# Editing a nanobody against Selenoprotein W-related protein

The target is Selenoprotein W-related protein: MTTKIKIKYCVPCGYLAKAEEFKKALEEKGGEVELVEGDRGVFDVWVNDKLVFSKHEQGRYPEIEEITSKLP

The starting nanobody, numbered sequentially along its chain: QVQLVESGGGSVQAGGSLRLSCAASGSTSSLYTMGWFRQAPGKEREGVAALIRVFGTTYYANSVKGRFTVSLDNAKNTVYLQMNSLKPEDTALYYCAAVESDYAYWDDPEDYDYWGQGTQVTVSA

Predicted starting complex, target first:
């Protein structure tokens, strides 16, 4: 079954490069990745509709391993 | 504290080129975004271009895409704006700006903490 991943991120804040880095890495692991525009300061990652990382909560970007470890 | 000093403005014919420089000094290591704004007489200050230092990502106003290029020399803490194919509509006072916050919108002047005094660019028909 294909893992569905959503990355919601603030486009005018400059997070696109990070979001695309994650999209590429997660697609290489077989994930289906959707990039969605988020509000100011947002960088949130959802795996199968469950939030697994929030920049707002953590005060930083995730490491890719923090997301891949949450894949089924 | 950060100080920003612009240079490189001047007068040029339509179709010409200019390169603006913005030298940053002081506590510059924490700057997240450096950008260029411009203000023509009777108009509001508008975002022109910006660079996200940690990623190298660049943003441009639609009116300058393909003609202007923003770049950074990290060794000199200097951001540049290469302006090609200049038009009379590009005539304005150009400001360098910078901010430490990683949640600032690149084109929102209210989000920027540090500003230069500006350098005039005049493009004649």
């Amino acid at each position: 079954m294909t893992t569905k991943i959503k990355i919601k991120y603030c486009v005018p804040c400059g997070y696109l490069a990070k979001a695309e880095e994650f999209k590429k890495a997660l697609e290489e692991k077989g994930g289906e990745v959707e990039l969605v525009e988020g509000d100011r300061g947002v960088f949130d990652v959802w795996v199968n509709d469950k939030l697994v990382f929030s920049k707002h909560e953590q005060g930083r970007y995730p490491e890719i391993e923090e997301i891949t470890s949450k894949l089924p | 504290q950060v100080q920003l000093v612009e240079s490189g403005g001047g007068s040029v014919q339509a179709g010409g080129s200019l390169r603006l420089s913005c030298a940053a000094s002081g506590s510059t290591s924490s700057l997240y975004t450096m950008g260029w704004f411009r203000q023509a007489p009777g108009k509001e200050r508008e975002g022109v271009a910006a660079l996200i230092r940690v990623f190298g990502t660049t943003y441009y106003a639609n009116s300058v895409k393909g003609r202007f290029t923003v770049s950074l020399d990290n060794a000199k803490n200097t951001v540049y704006l290469q302006m090609n194919s200049l038009k009379p509509e590009d005539t304005a006072l150009y400001y360098c700006a910078a901010v430490e916050s990683d949640y600032a919108y690149w084109d929102d002047p209210e989000d920027y903490d540090y500003w230069g005094q500006g350098t005039q660019v005049t493009v004649s028909a």

No experiment stands behind the structures or binding outcomes here; all are computed predictions.

## Step 1: F55P

Problem: Binder F55, in CDR2, rests against target A17 and K18. If the F55P variant were built, would it outbind the starting design, our first reference?

Solution: Probably not; they are predicted to be about even, so the reference stays. Proline keeps only the A17 contact, and binder Y32 moves its hydrogen bond from target Y61 to the target's C13 backbone. The ring seems to add little in this setting.

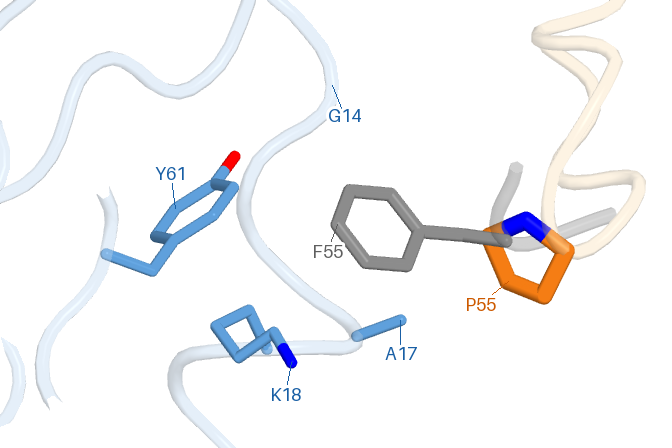
F55P beside target G14, A17, K18 and Y61, with the old side chain gray, the new one orange and target residues blue. Here and below, any dashes link polar atoms that lie close in one sampled model; the text follows the consensus of the predictions, so the two can differ.

## Step 2: T57I and A104P

Problem: Binder T57 in CDR2 grazes target A17, while A104 in CDR3 brushes target P12, C13 and R40. Is binding preserved with T57I and A104P?

Solution: No, predicted binding is reduced, and both edits are dropped. No reliable bound arrangement emerges. Proline might distort CDR3, but neither edit can be blamed alone.

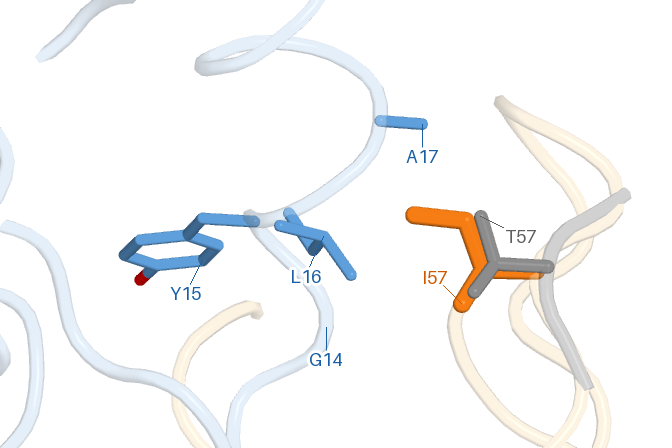
T57I, laid onto the reference pose, near target G14, Y15, L16 and A17.

## Step 3: Y59F

Problem: Binder Y59 in CDR2 lies against target G14 and hydrogen-bonds to the backbone of target V11 and G14. We introduce Y59F. What happens to binding?

Solution: Predicted binding increases, making this the reference. The hydroxyl's bonds disappear, as does the bond from binder Y32 to target Y61, but the ring now sits against target V11, P12 and G14. This patch appears to value nonpolar contact above those hydrogen bonds.

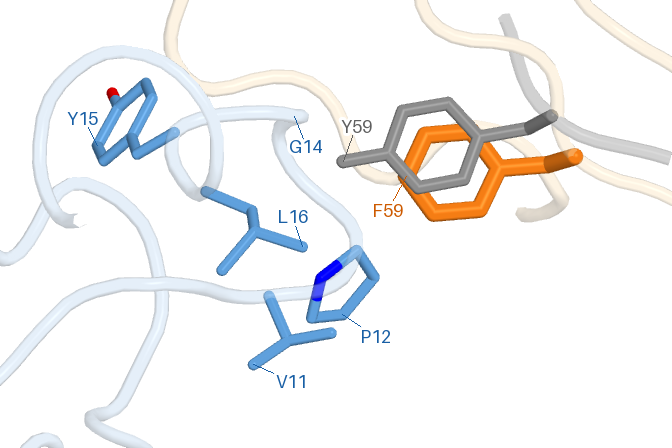
Y59F with target V11, P12, G14, Y15 and L16.

## Step 4: M34L

Problem: Binder M34 in CDR1 has no lasting contact with the target. What is the expected affinity change for M34L?

Solution: None to speak of, and the reference keeps methionine. Leucine does not engage the target either, which probably explains why this hydrophobic swap matters so little.

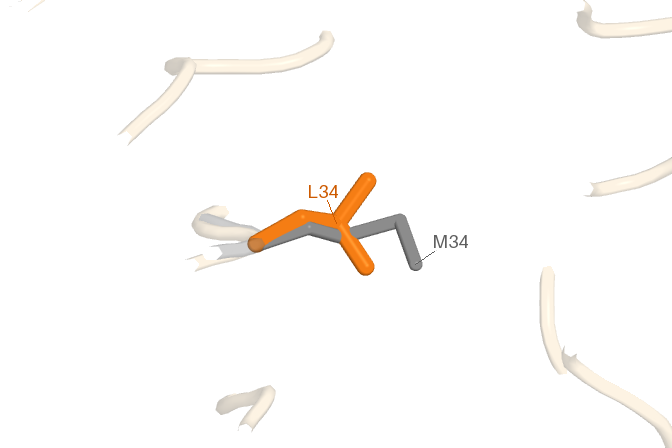
M34L, with no target residue near enough to draw.

## Step 5: F59N

Problem: Binder F59 covers target V11, P12 and G14. Is binding lower or higher after F59N?

Solution: Far lower in the prediction, with no dependable placement of the binder, so F59 stays. A small polar amide presumably cannot replace the ring's nonpolar surface, which fits the earlier preference for phenylalanine over tyrosine.

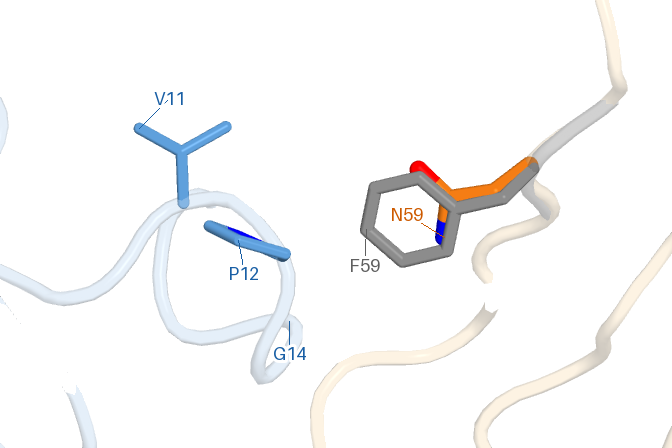
F59N, laid onto the reference pose, near target V11, P12 and G14.

## Step 6: Y103I and Y105K

Problem: In CDR3, binder Y103 leans on target R40 and bonds to it through its own backbone. Binder Y105 contacts target C10, P12, C13 and R40 and hydrogen-bonds to the R40 backbone. Would a variant with Y103I and Y105K beat the reference?

Solution: Probably not; it is predicted to fall far short and is set aside. The bound geometry is uncertain. Lysine near the positive R40 is a plausible culprit, although this step cannot separate the edits.

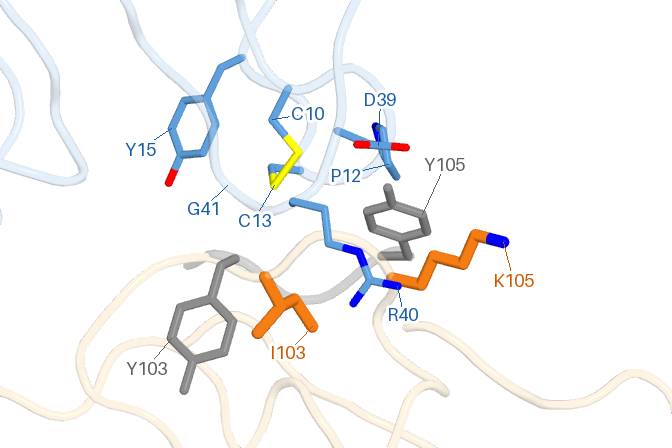
Y103I and Y105K with target C10, P12, C13, Y15, D39, R40 and G41.

## Step 7: D111R

Problem: Binder D111 in CDR3 forms a salt bridge with target R40. Is binding preserved in the D111R variant?

Solution: No, computed binding is greatly reduced, and D111 remains. No convincing complex forms, likely because reversing the charge turns attraction to R40 into repulsion.

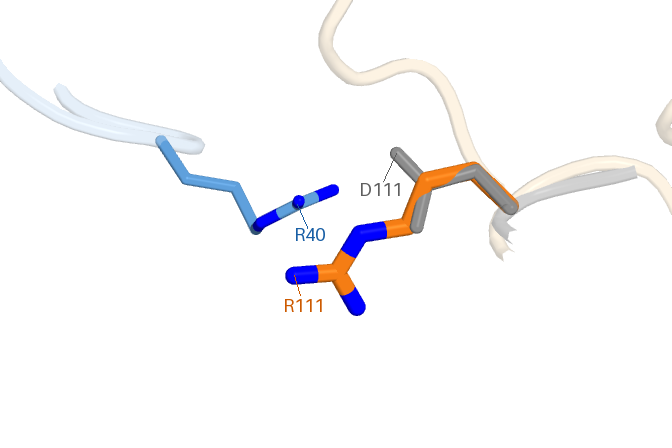
D111R, laid onto the reference pose, beside target R40.

## Step 8: Y105D

Problem: Binder Y105 spans target C10, P12, C13 and R40. We introduce Y105D by itself. What happens to binding?

Solution: Predicted binding drops sharply, leaving no trustworthy pose, and we keep tyrosine. An acid might seem a natural partner for R40, but aspartate is probably too short and polar to cover the cysteines and proline.

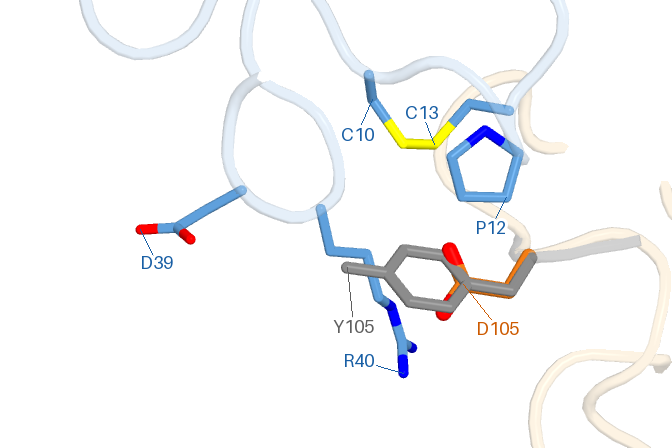
Y105D with target C10, P12, C13, D39 and R40.

## Step 9: Y103E

Problem: Binder Y103 lies against target R40 and also holds it with a backbone hydrogen bond. What is the expected affinity change for Y103E?

Solution: A large predicted increase, and this becomes the reference. Glutamate keeps the backbone bond and settles against target G41. Elsewhere, binder F55 gains contact with target Y61, and binder D102 nestles against target Y15. Shedding the bulky ring may let the loops seat better, and a negative charge may suit the neighborhood of target R40 and K55, though E103 shows no salt bridge here.

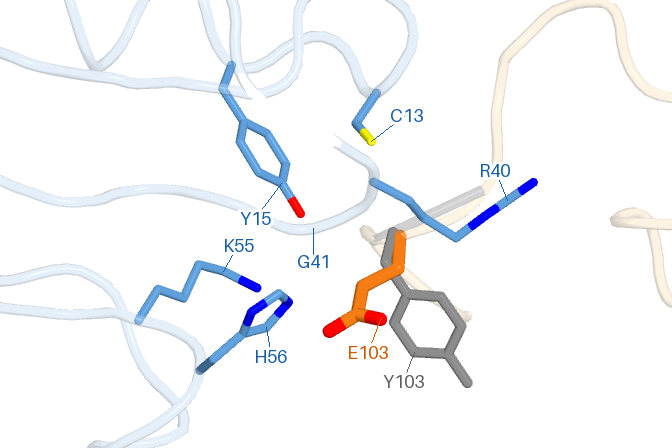
Y103E with target C13, Y15, R40, G41, K55 and H56.

## Step 10: Y32K

Problem: In the current reference, binder Y32 in CDR1 hydrogen-bonds to the backbone of target C13. Is binding lower or higher after Y32K?

Solution: Lower, as modelled, so Y32 is retained. Lysine finds no stable partner, and binder D102 loses its packing against target Y15. A new salt bridge from binder E103 to target K55 does not compensate. The tyrosine may help hold this part of the interface in place.

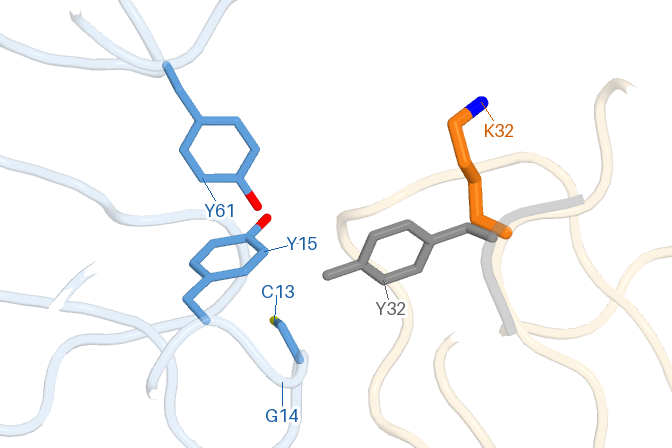
Y32K near target C13, G14, Y15 and Y61.

## Step 11: D102N

Problem: Binder D102 in CDR3 meets target Y15 through packing and a backbone hydrogen bond, and forms a salt bridge with target K55. If D102N were built, would it beat the reference?

Solution: Probably not; it is predicted to fall short, and aspartate stays. Asparagine preserves the Y15 contacts but offers target K55 only a hydrogen bond. Since the shape hardly changes, the lost charge is the likely cause, even though binder E103 picks up a salt bridge to that lysine.

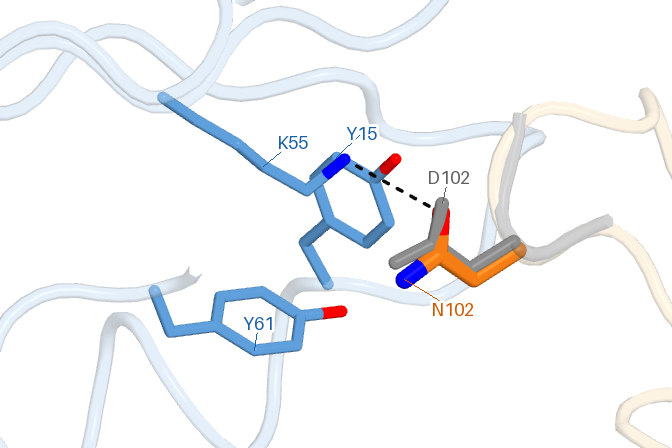
D102N with target Y15, K55 and Y61.

## Step 12: T33S and D113K

Problem: Neither binder T33 in CDR1 nor D113 in CDR3 touches the target consistently. Is binding preserved with T33S and D113K?

Solution: Preserved and improved, by prediction, so both enter the reference. Neither new residue makes a lasting target contact. Binder D102 gains a hydrogen bond to target Y61, while binder D108 loses a salt bridge with target R40. The effect may be indirect; the contacts do not clearly explain it, and neither edit can take sole credit.

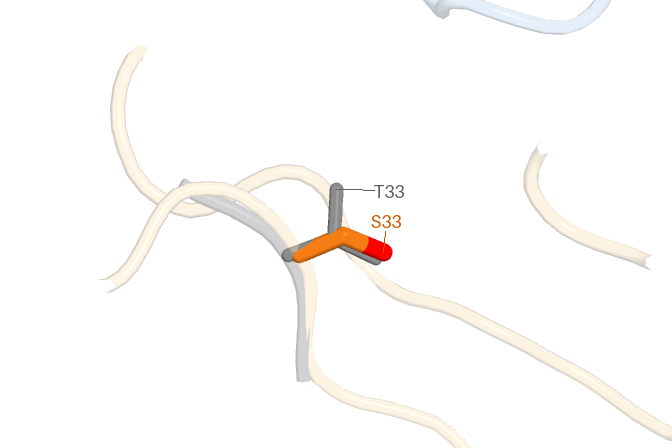
T33S, with no target residue within drawing range.

## Step 13: F55L

Problem: Binder F55 now touches target Y15, A17, K18 and Y61. We introduce F55L. What happens to binding?

Solution: Predicted binding decreases, and the reference is unchanged. Leucine only skims target G14, Y15, A17 and K18. Binder D102 loses its bond to target Y61, although binder D108 regains its bridge to target R40. Proline was tolerated here earlier, but the ring has since acquired aromatic partners, which may make it harder to replace.

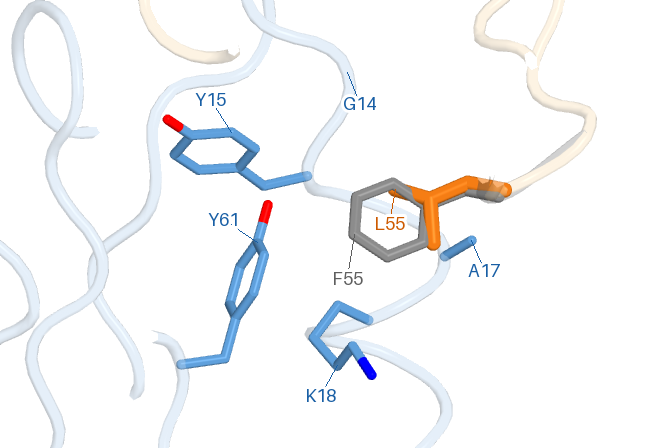
F55L with target G14, Y15, A17, K18 and Y61.

## Step 14: W106S

Problem: Binder W106 in CDR3 presses against target P12, and their backbones share a hydrogen bond. What is the expected affinity change for W106S?

Solution: A large predicted decrease, so tryptophan stays. Serine loses both interactions and merely grazes target C13, while binder D102 stops packing against target Y15. The broad indole ring probably covers the proline and positions the loop for the backbone bond.

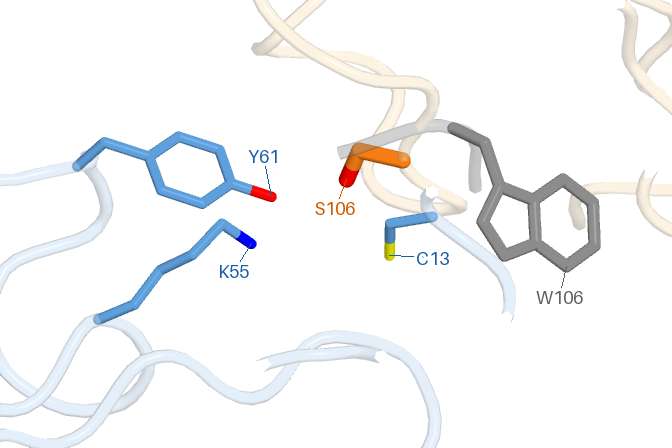
W106S, with the earlier binder laid onto the new pose, near target C13, K55 and Y61.

## Step 15: F55Y and Y105R

Problem: Binder F55 contacts target Y15, A17, K18 and Y61, while binder Y105 covers target C10, P12, C13 and R40. Is binding lower or higher after F55Y and Y105R?

Solution: Much lower in the prediction, and neither edit is kept. Binder Y55 retains only target A17, and R105 only target P12. The hydrogen bonds from binder D102 to target Y61 and from binder E103 to target R40 also vanish. Repulsion between the new arginine and R40 is plausible, but the added hydroxyl may contribute too.

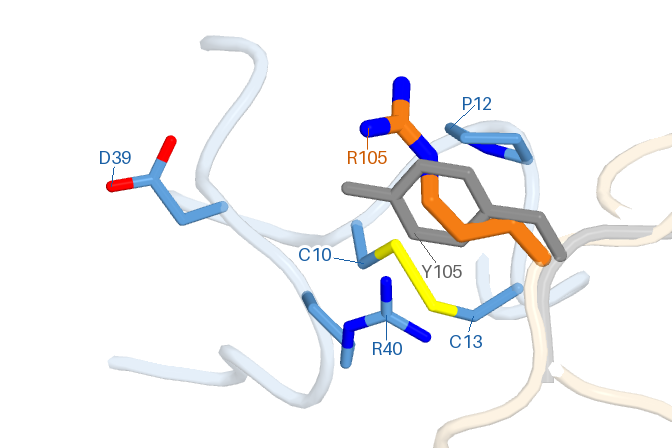
Y105R with target C10, P12, C13, D39 and R40.

## Step 16: Y105I

Problem: Binder Y105 both covers target C10, P12, C13 and R40 and bonds to the R40 backbone. If Y105I were built, would it beat the reference?

Solution: Probably not; it is predicted to fall short, and the reference stands. Isoleucine still touches P12 and R40 but loses the cysteines and the hydrogen bond. The penalty is milder than with aspartate, suggesting that nonpolar bulk does part of tyrosine's job.

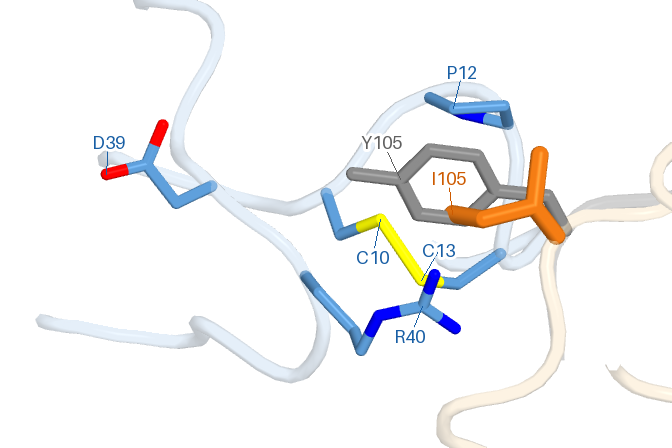
Y105I with target C10, P12, C13, D39 and R40.

## The design with T33S, Y59F, Y103E and D113K

The best design overall, predicted to bind far better than the start and with a confidently modelled interface, is: QVQLVESGGGSVQAGGSLRLSCAASGSTSSLYSMGWFRQAPGKEREGVAALIRVFGTTFYANSVKGRFTVSLDNAKNTVYLQMNSLKPEDTALYYCAAVESDEAYWDDPEDYKYWGQGTQVTVSA

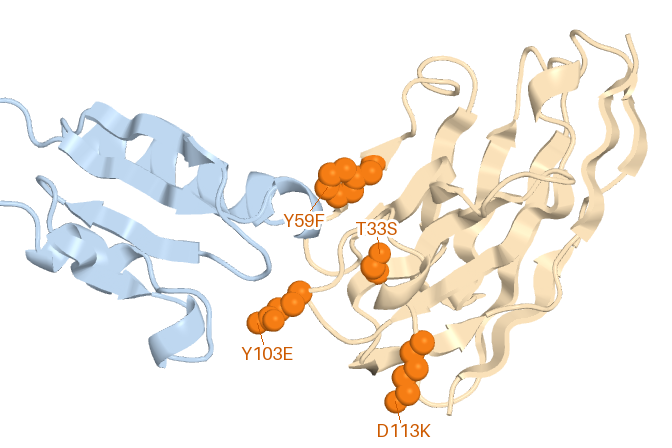
The whole final complex, with the target pale blue, the binder pale orange and side chains that differ from the start as orange spheres.

What does this target want from a binder? The predictions favor aromatic rings around the target stretch from C10 to G14. Binder F59 covers P12 and G14, W106 holds P12, and Y105 spans both cysteines, P12 and R40, while binder Y32 bonds to the C13 backbone. Next door, binder F55 is favored over leucine against target Y15, A17, K18 and Y61.

Near the target's basic residues, the predictions favor acids: binder D102 paired with target K55, binder D111 paired with target R40, and glutamate over tyrosine at binder position 103, beside target R40 and G41. This preference appears local, since the favorable pair T33S and D113K removes an acid that has no lasting target contact.

The predictions argue against small polar replacements for the rings at binder positions 59 and 106, charged or aliphatic residues at 105, lysine at 32, and neutralizing D102 or reversing the charge of D111.